Interviewer: The target is RNA 2',3'-cyclic phosphodiesterase from Thermus thermophilus: MRLFYAVFLPEEVRAALVEAQTKVRPFRGWKPVPPHQLHLTLLFLGERPEEELPDYLALGHRLARLEAPFRARLRGTGYFPNEGTPRVWFAKAEAEGFLRLAEGLRAGVEELLGEEAVRIPGWDKPFKPHITLARRKAPAPRVPPVLFGLEWPVEGFALVRSELKPKGPVYTVLEKFSLRGEHGREQAQGPGERPEGD

The starting binder is a nanobody: EVQLVESGGGLVQPGGSLTLSCAASGFTGDEFIMAWYRQAPGKKRELVAGIDSRGSPFYMDSVKGRFTISRDNAKNSVYLQMNSLRAEDTAVYYCAAWDTRRVGRRYWGQGTLVTVSS

Predicted complex (target, then binder):
């Protein structure tokens, strides 16, 4: 099964992203992401054996015990791989919590798979938190930049199954993980000492 | 100290029904994911069904619509109701648990044999 961890968006954030997607209407070479599929990927797992599913469910719950809800900000738009070769148009999203979740998930997968983790497609690429708005399918000019003024609470993330179909991917949420931890545990170390190793 | 004890395996005719039970001790139910695996002779162990700490079930396609997983957190127990049994369901069934507090920490039962034969 093809798996990834993702943050889904509240209605207010999705609506702002959908409004930005209207900017591609004059440029038929851009294919917008369907609104219900707008998300921020934390970690892509690729194609995994079904017997591993409980391991990834347990990892998600572990991180949810460690991380508190945090606020995120939408920033401006950008392109992958870059503005000179615009294949993917995206919205930038910022929060330290995205970095902590992605790093924790990556570390957990490396613990589960060891050296096999490097075989996951894109494993060596740096994590850049973003929300894909559209993909270029034919020649088209760059979309005018969009600046967002939104912040939102990130209260959880999900494990998602992706199935590739002729009309594009179909996503199934396998589990939602509610953040219920205390982020910045080292920052929260006060007069009391914490046990080492956990 | 975590222990998983399976019961309810046996011989059943095709189209019949069987309920497997797994009693867990040494942890609380809201900290563990519980699953059933099976291994037929000469085959790899495969995932059958699981249930998360919140009682949300998941099933593999081969058993979907025929098997129902449930849990009782008060008893730290998981149940697999198997209906419309087929010869290909013949296997040793293993209960398993994942500690959501520790990556890679999992526990296995000893297994219970299910034989589907006319």
């Amino acid at each position: 099964m093809r798996l990834f961890y993702a943050v889904f968006l509240p209605e207010e954030v999705r609506a702002a992203l959908v409004e930005a997607q209207t900017k591609v209407r004059p440029f038929r070479g851009w294919k917008p992401v369907p609104p219900h599929q707008l998300h921020l990927t934390l970690l892509f797992l690729g194609e995994r054996p079904e017997e591993e599913l409980p391991d990834y469910l347990a990892l998600g719950h572990r991180l949810a015990r460690l991380e508190a809800p945090f606020r995120a900000r939408l920033r401006g738009t950008g392109y992958f791989p870059n503005e000179g070769t615009p294949r993917v148009w995206f919205a930038k999203a910022e929060a330290e919590g995205f970095l902590r979740l992605a790093e924790g998930l990556r570390a957990g997968v490396e613990e589960l798979l060891g050296e096999e983790a490097v075989r996951i497609p894109g494993w060596d690429k740096p994590f850049k938190p973003h929300i894909t708005l559209a993909r270029r399918k034919a020649p088209a000019p760059r979309v005018p930049p969009v600046l967002f003024g939104l912040e939102w609470p990130v209260e959880g993330f999900a494990l998602v199954r992706s199935e590739l179909k002729p009309k594009g991917p179909v996503y199934t949420v396998l589990e939602k993980f509610s953040l219920r931890g205390e982020h910045g545990r080292e920052q929260a170390q006060g007069p009391g000492e914490r046990p080492e190793g956990d | 100290e975590v222990q998983l004890v399976e019961s309810g395996g046996g011989l059943v005719q095709p189209g019949g029904s069987l309920t497997l039970s797994c009693a867990a001790s040494g942890f609380t139910g809201d900290e563990f994911i519980m699953a059933w695996y099976r291994q037929a002779p000469g085959k790899k162990r495969e995932l059958v069904a699981g249930i998360d700490s919140r009682g949300s079930p998941f099933y593999m396609d081969s058993v979907k619509g025929r098997f129902t997983i449930s849990r009782d957190n008060a008893k730290n127990s998981v149940y697999l109701q198997m209906n419309s049994l087929r010869a290909e369901d013949t296997a040793v069934y293993y209960c398993a648990a994942w500690d959501t507090r520790r990556v890679g920490r999992r526990y296995w039962g000893q297994g219970t044999l299910v034989t589907v034969s006319s």

Where does it sit?

Designer: Mainly on the target's helical stretch from Glu50 to Arg65, between a patch around Leu112 and a strand carrying Leu174 and Glu175. All structures and outcomes here are computed, not measured. Numbering is sequential along each chain, with no antibody scheme.

Interviewer: What happens with D52T, S53L, G55L and V103P?

Designer: Binder Asp52 sits near target Glu175, Ser53 and Gly55 lack steady contacts, and Val103 touches target Arg62, Gly108, Glu111 and Leu112. Predicted binding holds level. Thr52 hydrogen-bonds to target Glu175, but proline keeps only target Arg62, so lost packing may cancel the relief from charge repulsion.

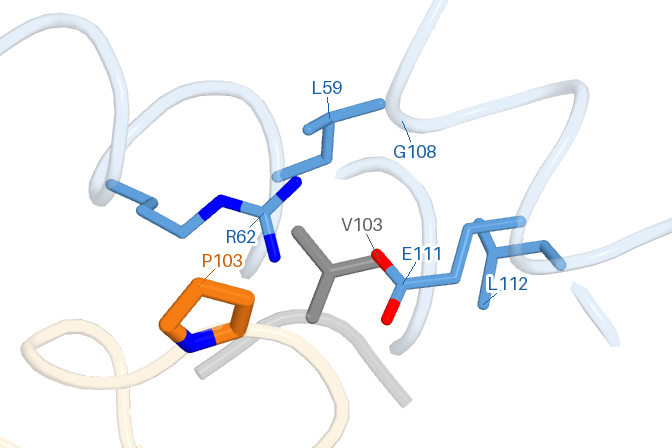
V103P near target Arg62 and Leu112, with the old side chain gray, the new orange and target residues blue. Each close-up shows one of several predicted models, with close polar atoms joined by dashes; the text goes by what most predictions agree on, which may be fewer bonds.

Interviewer: And E31D, R54W and R101Y, again from the start?

Designer: Binder Glu31 grazes target Arg65, Arg101 rests against it, and Arg54 lies near target Arg180. Predicted affinity is about unchanged. Asp31 forms salt bridges with both target arginines and Trp54 reaches the target's tail; why that brings no gain is unclear.

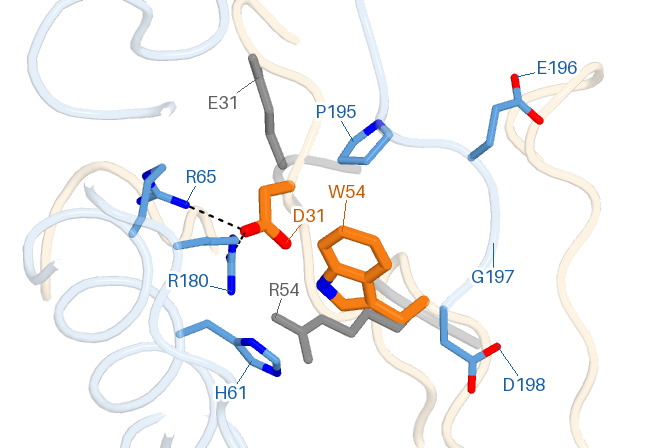
R54W and E31D near target Arg65 and Arg180, with the old binder overlaid on the new pose.

Interviewer: What about S53N, R101A and R106N?

Designer: Binder Ser53 has no steady partner, Arg101 touches target Arg65, and Arg106 pairs with target Asp55. This trial comes out behind in the prediction. All three replacements merely brush the target, so the lost packing and salt bridge may be responsible.

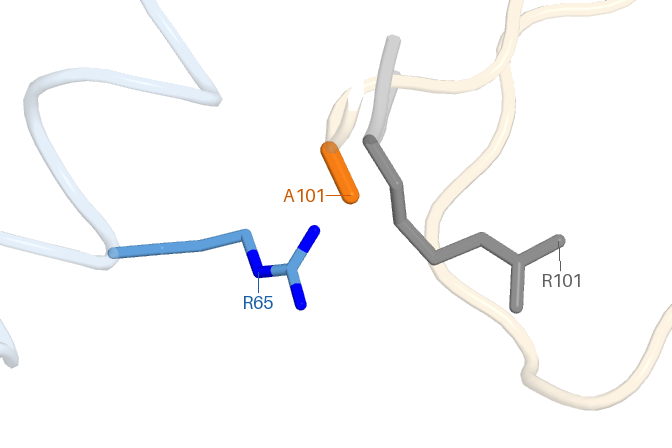
R101A beside target Arg65.

Interviewer: How do R54W, W98T and V103Y fare?

Designer: Binder Trp98 covers target Pro54, Asp55 and Ala58, while Arg54 neighbours target Arg180 and Val103 occupies the Leu112 patch. Predicted affinity falls. Trp54 and Tyr103 both find contacts, but Thr98 retains only target Pro54, perhaps leaving the centre underpacked.

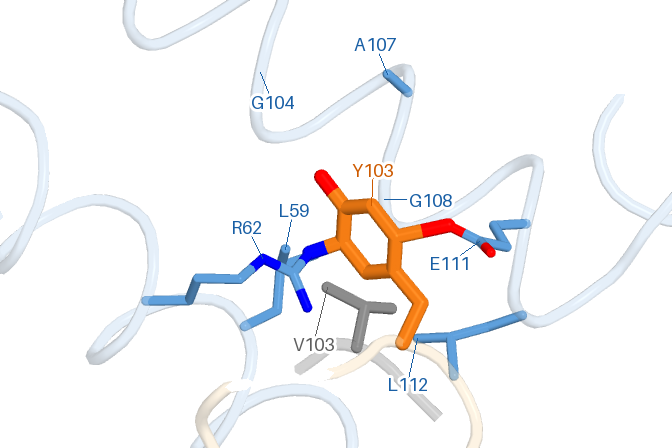
V103Y among target Leu59, Arg62 and Glu111.

Interviewer: What do E31L, I33V and T100V do?

Designer: Binder Glu31 grazes target Arg65, Ile33 touches target Leu57 and Ala58, and Thr100 meets target Ala58 and His61. The swaps are predicted to improve binding, and all enter the best design so far. Val33 adds target Pro54, and binder Asp52 hydrogen-bonds to target His61. Val100 keeps threonine's partners, where a methyl may suit better than a hydroxyl, though no swap is isolated.

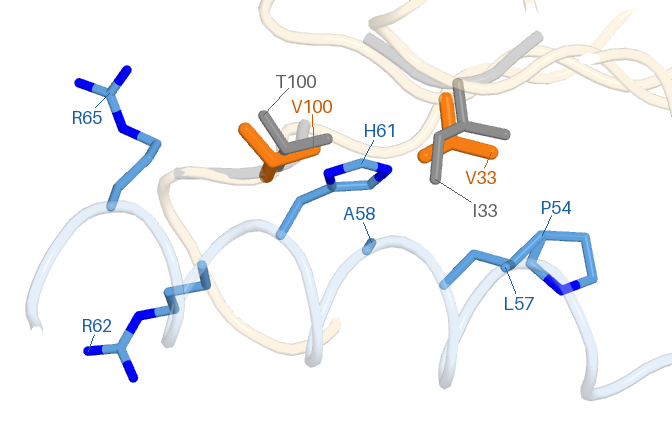
I33V and T100V against target Pro54, Ala58 and His61.

Interviewer: From there, R54D, W98L, V103K and R106H?

Designer: Binder Arg54 now touches target His61, Trp98 and Arg106 hold target Asp55, and Val103 meets the Leu112 patch. The prediction is roughly a tie. The nanobody sits differently, with Asp54 pairing with target Arg65 and His106 bonding to target Glu51 and Asp55, possibly compensating for the lost ring.

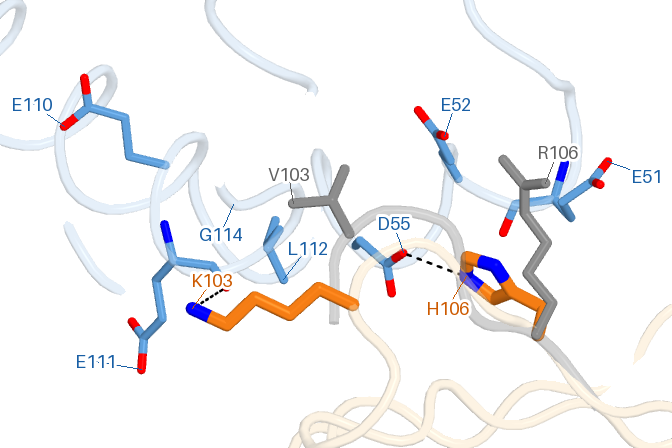
V103K and R106H near target Glu111 and Asp55, with the old binder overlaid on the new pose.

Interviewer: And F32Y, S56T, F58R and W98F?

Designer: Binder Phe32 lacks steady contacts, Ser56 grazes target Glu175, Phe58 lies against target Leu53 and Leu57, and Trp98 covers target Pro54, Asp55 and Ala58. This variant is predicted to bind more tightly, so all four carry forward. Phe98 keeps target Pro54 and Asp55, Thr56 hydrogen-bonds to target Glu175, and Arg58 to the backbone of target Leu174. Anchoring that strand may help.

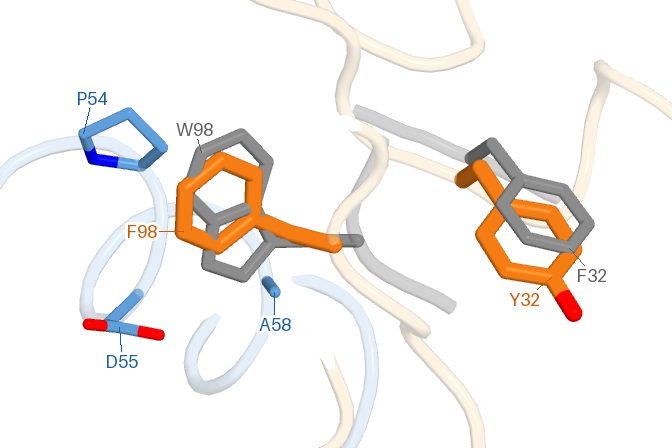
W98F and F32Y, with target Pro54, Asp55 and Ala58.

Interviewer: What follows from D52T, R54N, R105N and R106K?

Designer: Binder Asp52 bonds to target His61, Arg54 brushes it, Arg105 has no steady partner, and Arg106 pairs with target Asp55. Predicted affinity hardly moves. Lys106 preserves the salt bridge, and Thr52 takes over Thr56's bond to target Glu175, apparently an even trade.

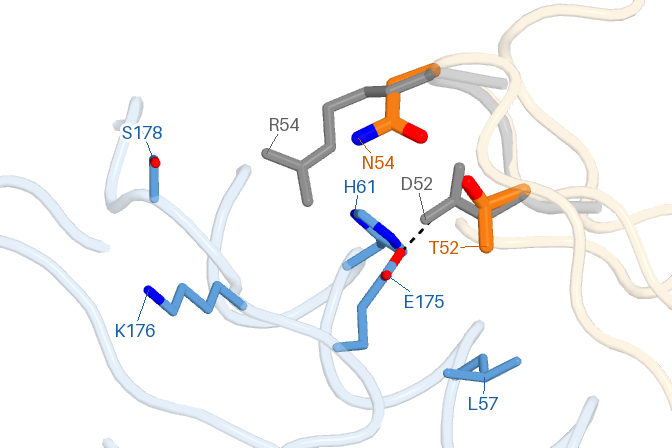
D52T and R54N near target His61 and Glu175.

Interviewer: Suppose D52T comes with R58T and V103I?

Designer: Binder Asp52 holds target His61, Arg58 holds target Leu174, and Val103 touches target Leu59, Arg62 and Leu112. Predicted binding stays similar. Ile103 adds target Ala58 and Gly108, but losing the Leu112 contact and the Leu174 bond may offset that.

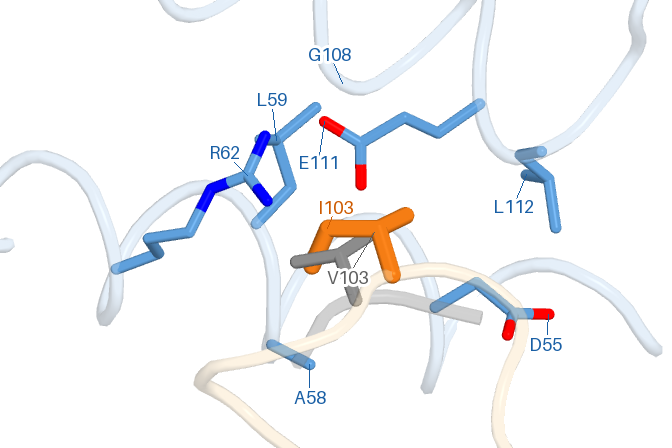
V103I among target Ala58, Leu59 and Gly108.

Interviewer: What about R58M, V100N and G104Y?

Designer: Binder Arg58 bonds to target Leu174, Val100 rests on target Ala58, His61 and Arg62, and Gly104 skims target Leu112. Predicted affinity falls sharply. The pose shifts, Tyr104 meets target Glu111, and the strand bonds from positions 56 and 58 disappear. Polar asparagine may suit valine's site poorly, though tyrosine's bulk could also matter.

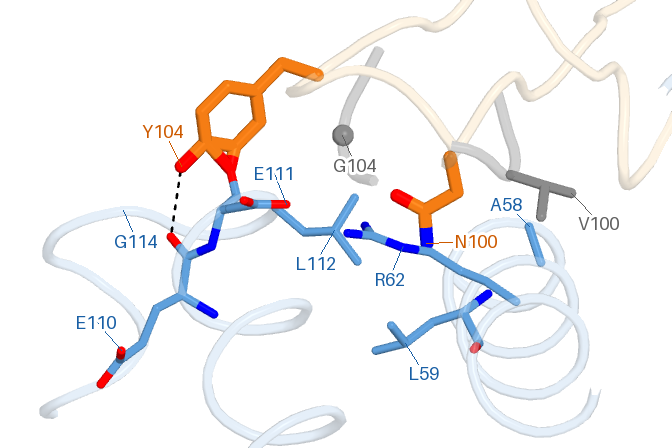
V100N and G104Y near target Ala58 and Glu111, with the old binder overlaid on the new pose.

Interviewer: And L31D, V33L, V100N and R101I?

Designer: Binder Leu31 and Arg101 graze target Arg65, while Val33 and Val100 flank target Ala58. This design is far less likely to bind, by the model. Asp31 gains salt bridges, but Leu33 and Asn100 both lose target Ala58, suggesting that close fit there outweighs added charge pairs.

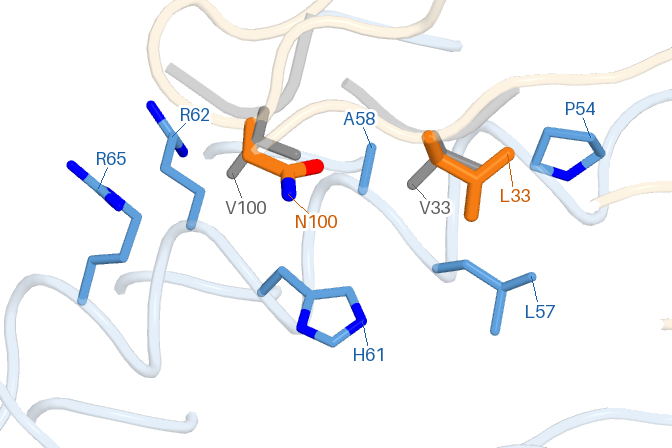
V100N and V33L around target Ala58 and His61.

Interviewer: How about R54Y, T56K and V100T?

Designer: Binder Arg54 brushes target His61, Thr56 bonds to target Glu175, and Val100 covers target Ala58, His61 and Arg62. The swaps are predicted to impair binding. Lys56 pairs with target Glu175, but binder Asp52 and Arg58 lose their hydrogen bonds. Thr100 bonds to target Arg65 yet loses Arg62, again suggesting a nonpolar preference at 100.

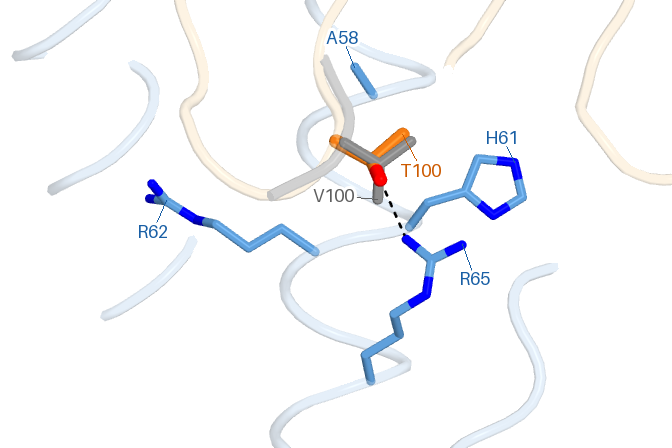
V100T beside target Ala58, His61 and Arg65.

Interviewer: What do G29I, R54Q and V103I give?

Designer: Binder Gly29 lacks steady contacts, Arg54 skims target His61, and Val103 touches target Leu59, Arg62 and Leu112. The trial comes out ahead in the prediction and becomes the best design so far. Gln54 settles against target His61, and Ile103 adds target Ala58 and Gly108 to valine's partners. Its extra carbon may fill the patch better, though the swaps share the credit.

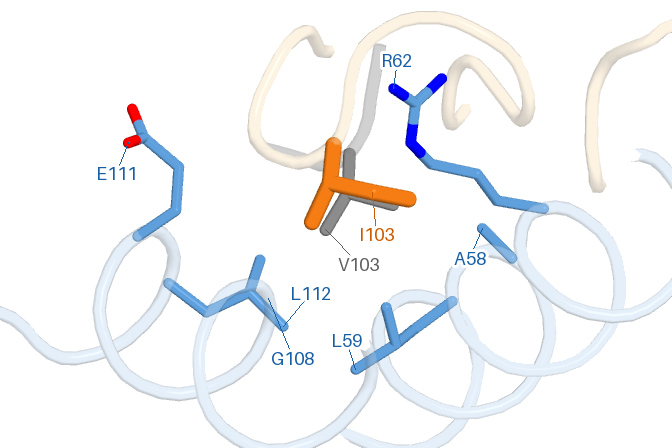
V103I between target Leu59, Arg62 and Leu112.

Interviewer: Then L31F, T56S, R58F and F98W?

Designer: Binder Leu31 touches target Arg65, Thr56 and Arg58 hold the strand, and Phe98 covers target Pro54 and Asp55. This version is predicted to bind more weakly. Phe58 returns to target Leu53 and Leu57, and Ser56 keeps its bond but loses packing, so a looser hold on the strand may contribute.

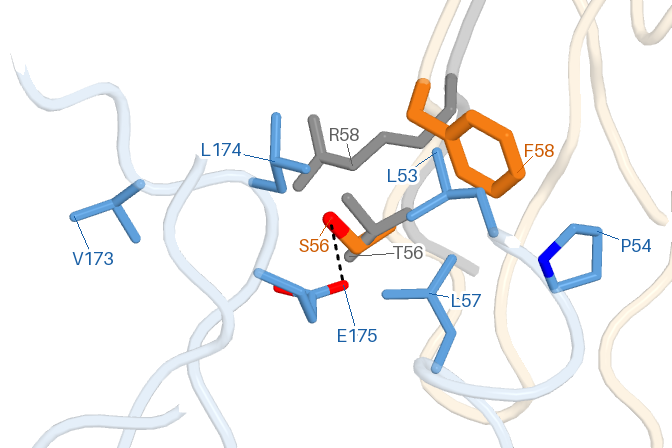
R58F and T56S near target Leu57, Leu174 and Glu175.

Interviewer: And A35V, R101H and I103H?

Designer: Binder Ala35 grazes target Pro54, Arg101's backbone bonds to target Arg62, and Ile103 fills the Leu112 patch. The variant comes out far behind in the prediction. The model cannot place it reliably, so contacts offer no explanation.

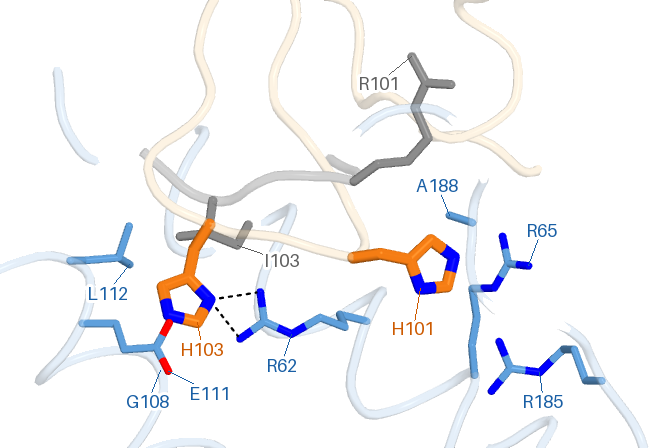
I103H and R101H, with target Arg62, Arg65 and Leu112.

Interviewer: What happens with Y32F, S53L and R58I?

Designer: Binder Tyr32 has no steady partner, Ser53 brushes target His61, and Arg58 bonds to target Leu174. Predicted affinity is much the same, so nothing is kept. Ile58 meets target Leu53 and Leu57, while binder Gln54 bonds to target Glu175 and Lys176, perhaps replacing the lost strand anchor.

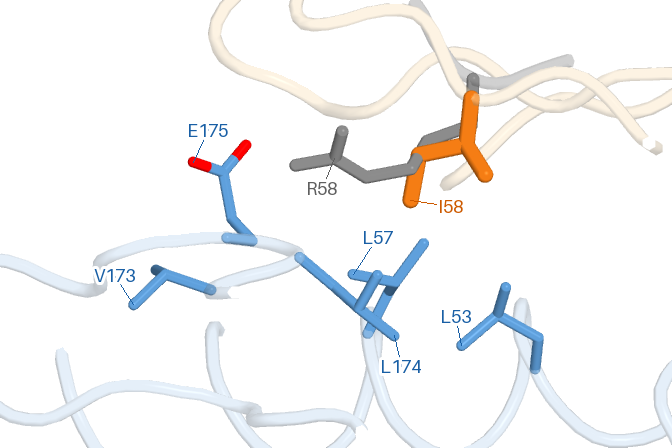
R58I near target Leu53, Leu57 and Leu174.

Interviewer: Which design is best overall?

Designer: The one carrying G29I, E31L, F32Y, I33V, R54Q, S56T, F58R, W98F, T100V and V103I. Its modelled interface is confident, and it is predicted to bind far more tightly than the start: EVQLVESGGGLVQPGGSLTLSCAASGFTIDLYVMAWYRQAPGKKRELVAGIDSQGTPRYMDSVKGRFTISRDNAKNSVYLQMNSLRAEDTAVYYCAAFDVRRIGRRYWGQGTLVTVSS

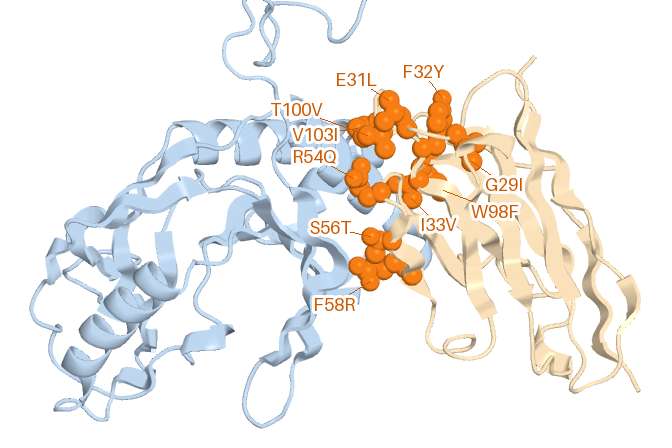
The final complex, with the target pale blue, the binder pale orange and changed side chains as orange spheres.

Interviewer: What does this target want from a binder?

Designer: The predictions favor compact nonpolar side chains around target Ala58: valine at binder positions 33 and 100, isoleucine at 103, and phenylalanine nearby at 98. Around them, they favor a positive residue at 106 facing target Asp55, Asp52 and Gln54 against target His61, and hydrogen bonds to the target strand, which binder Thr56 and Arg58 supply, though 58 tolerates alternatives. Since swaps come in groups, these are inferences. The predictions argue against polar side chains at 100, and against trading central packing for peripheral salt bridges.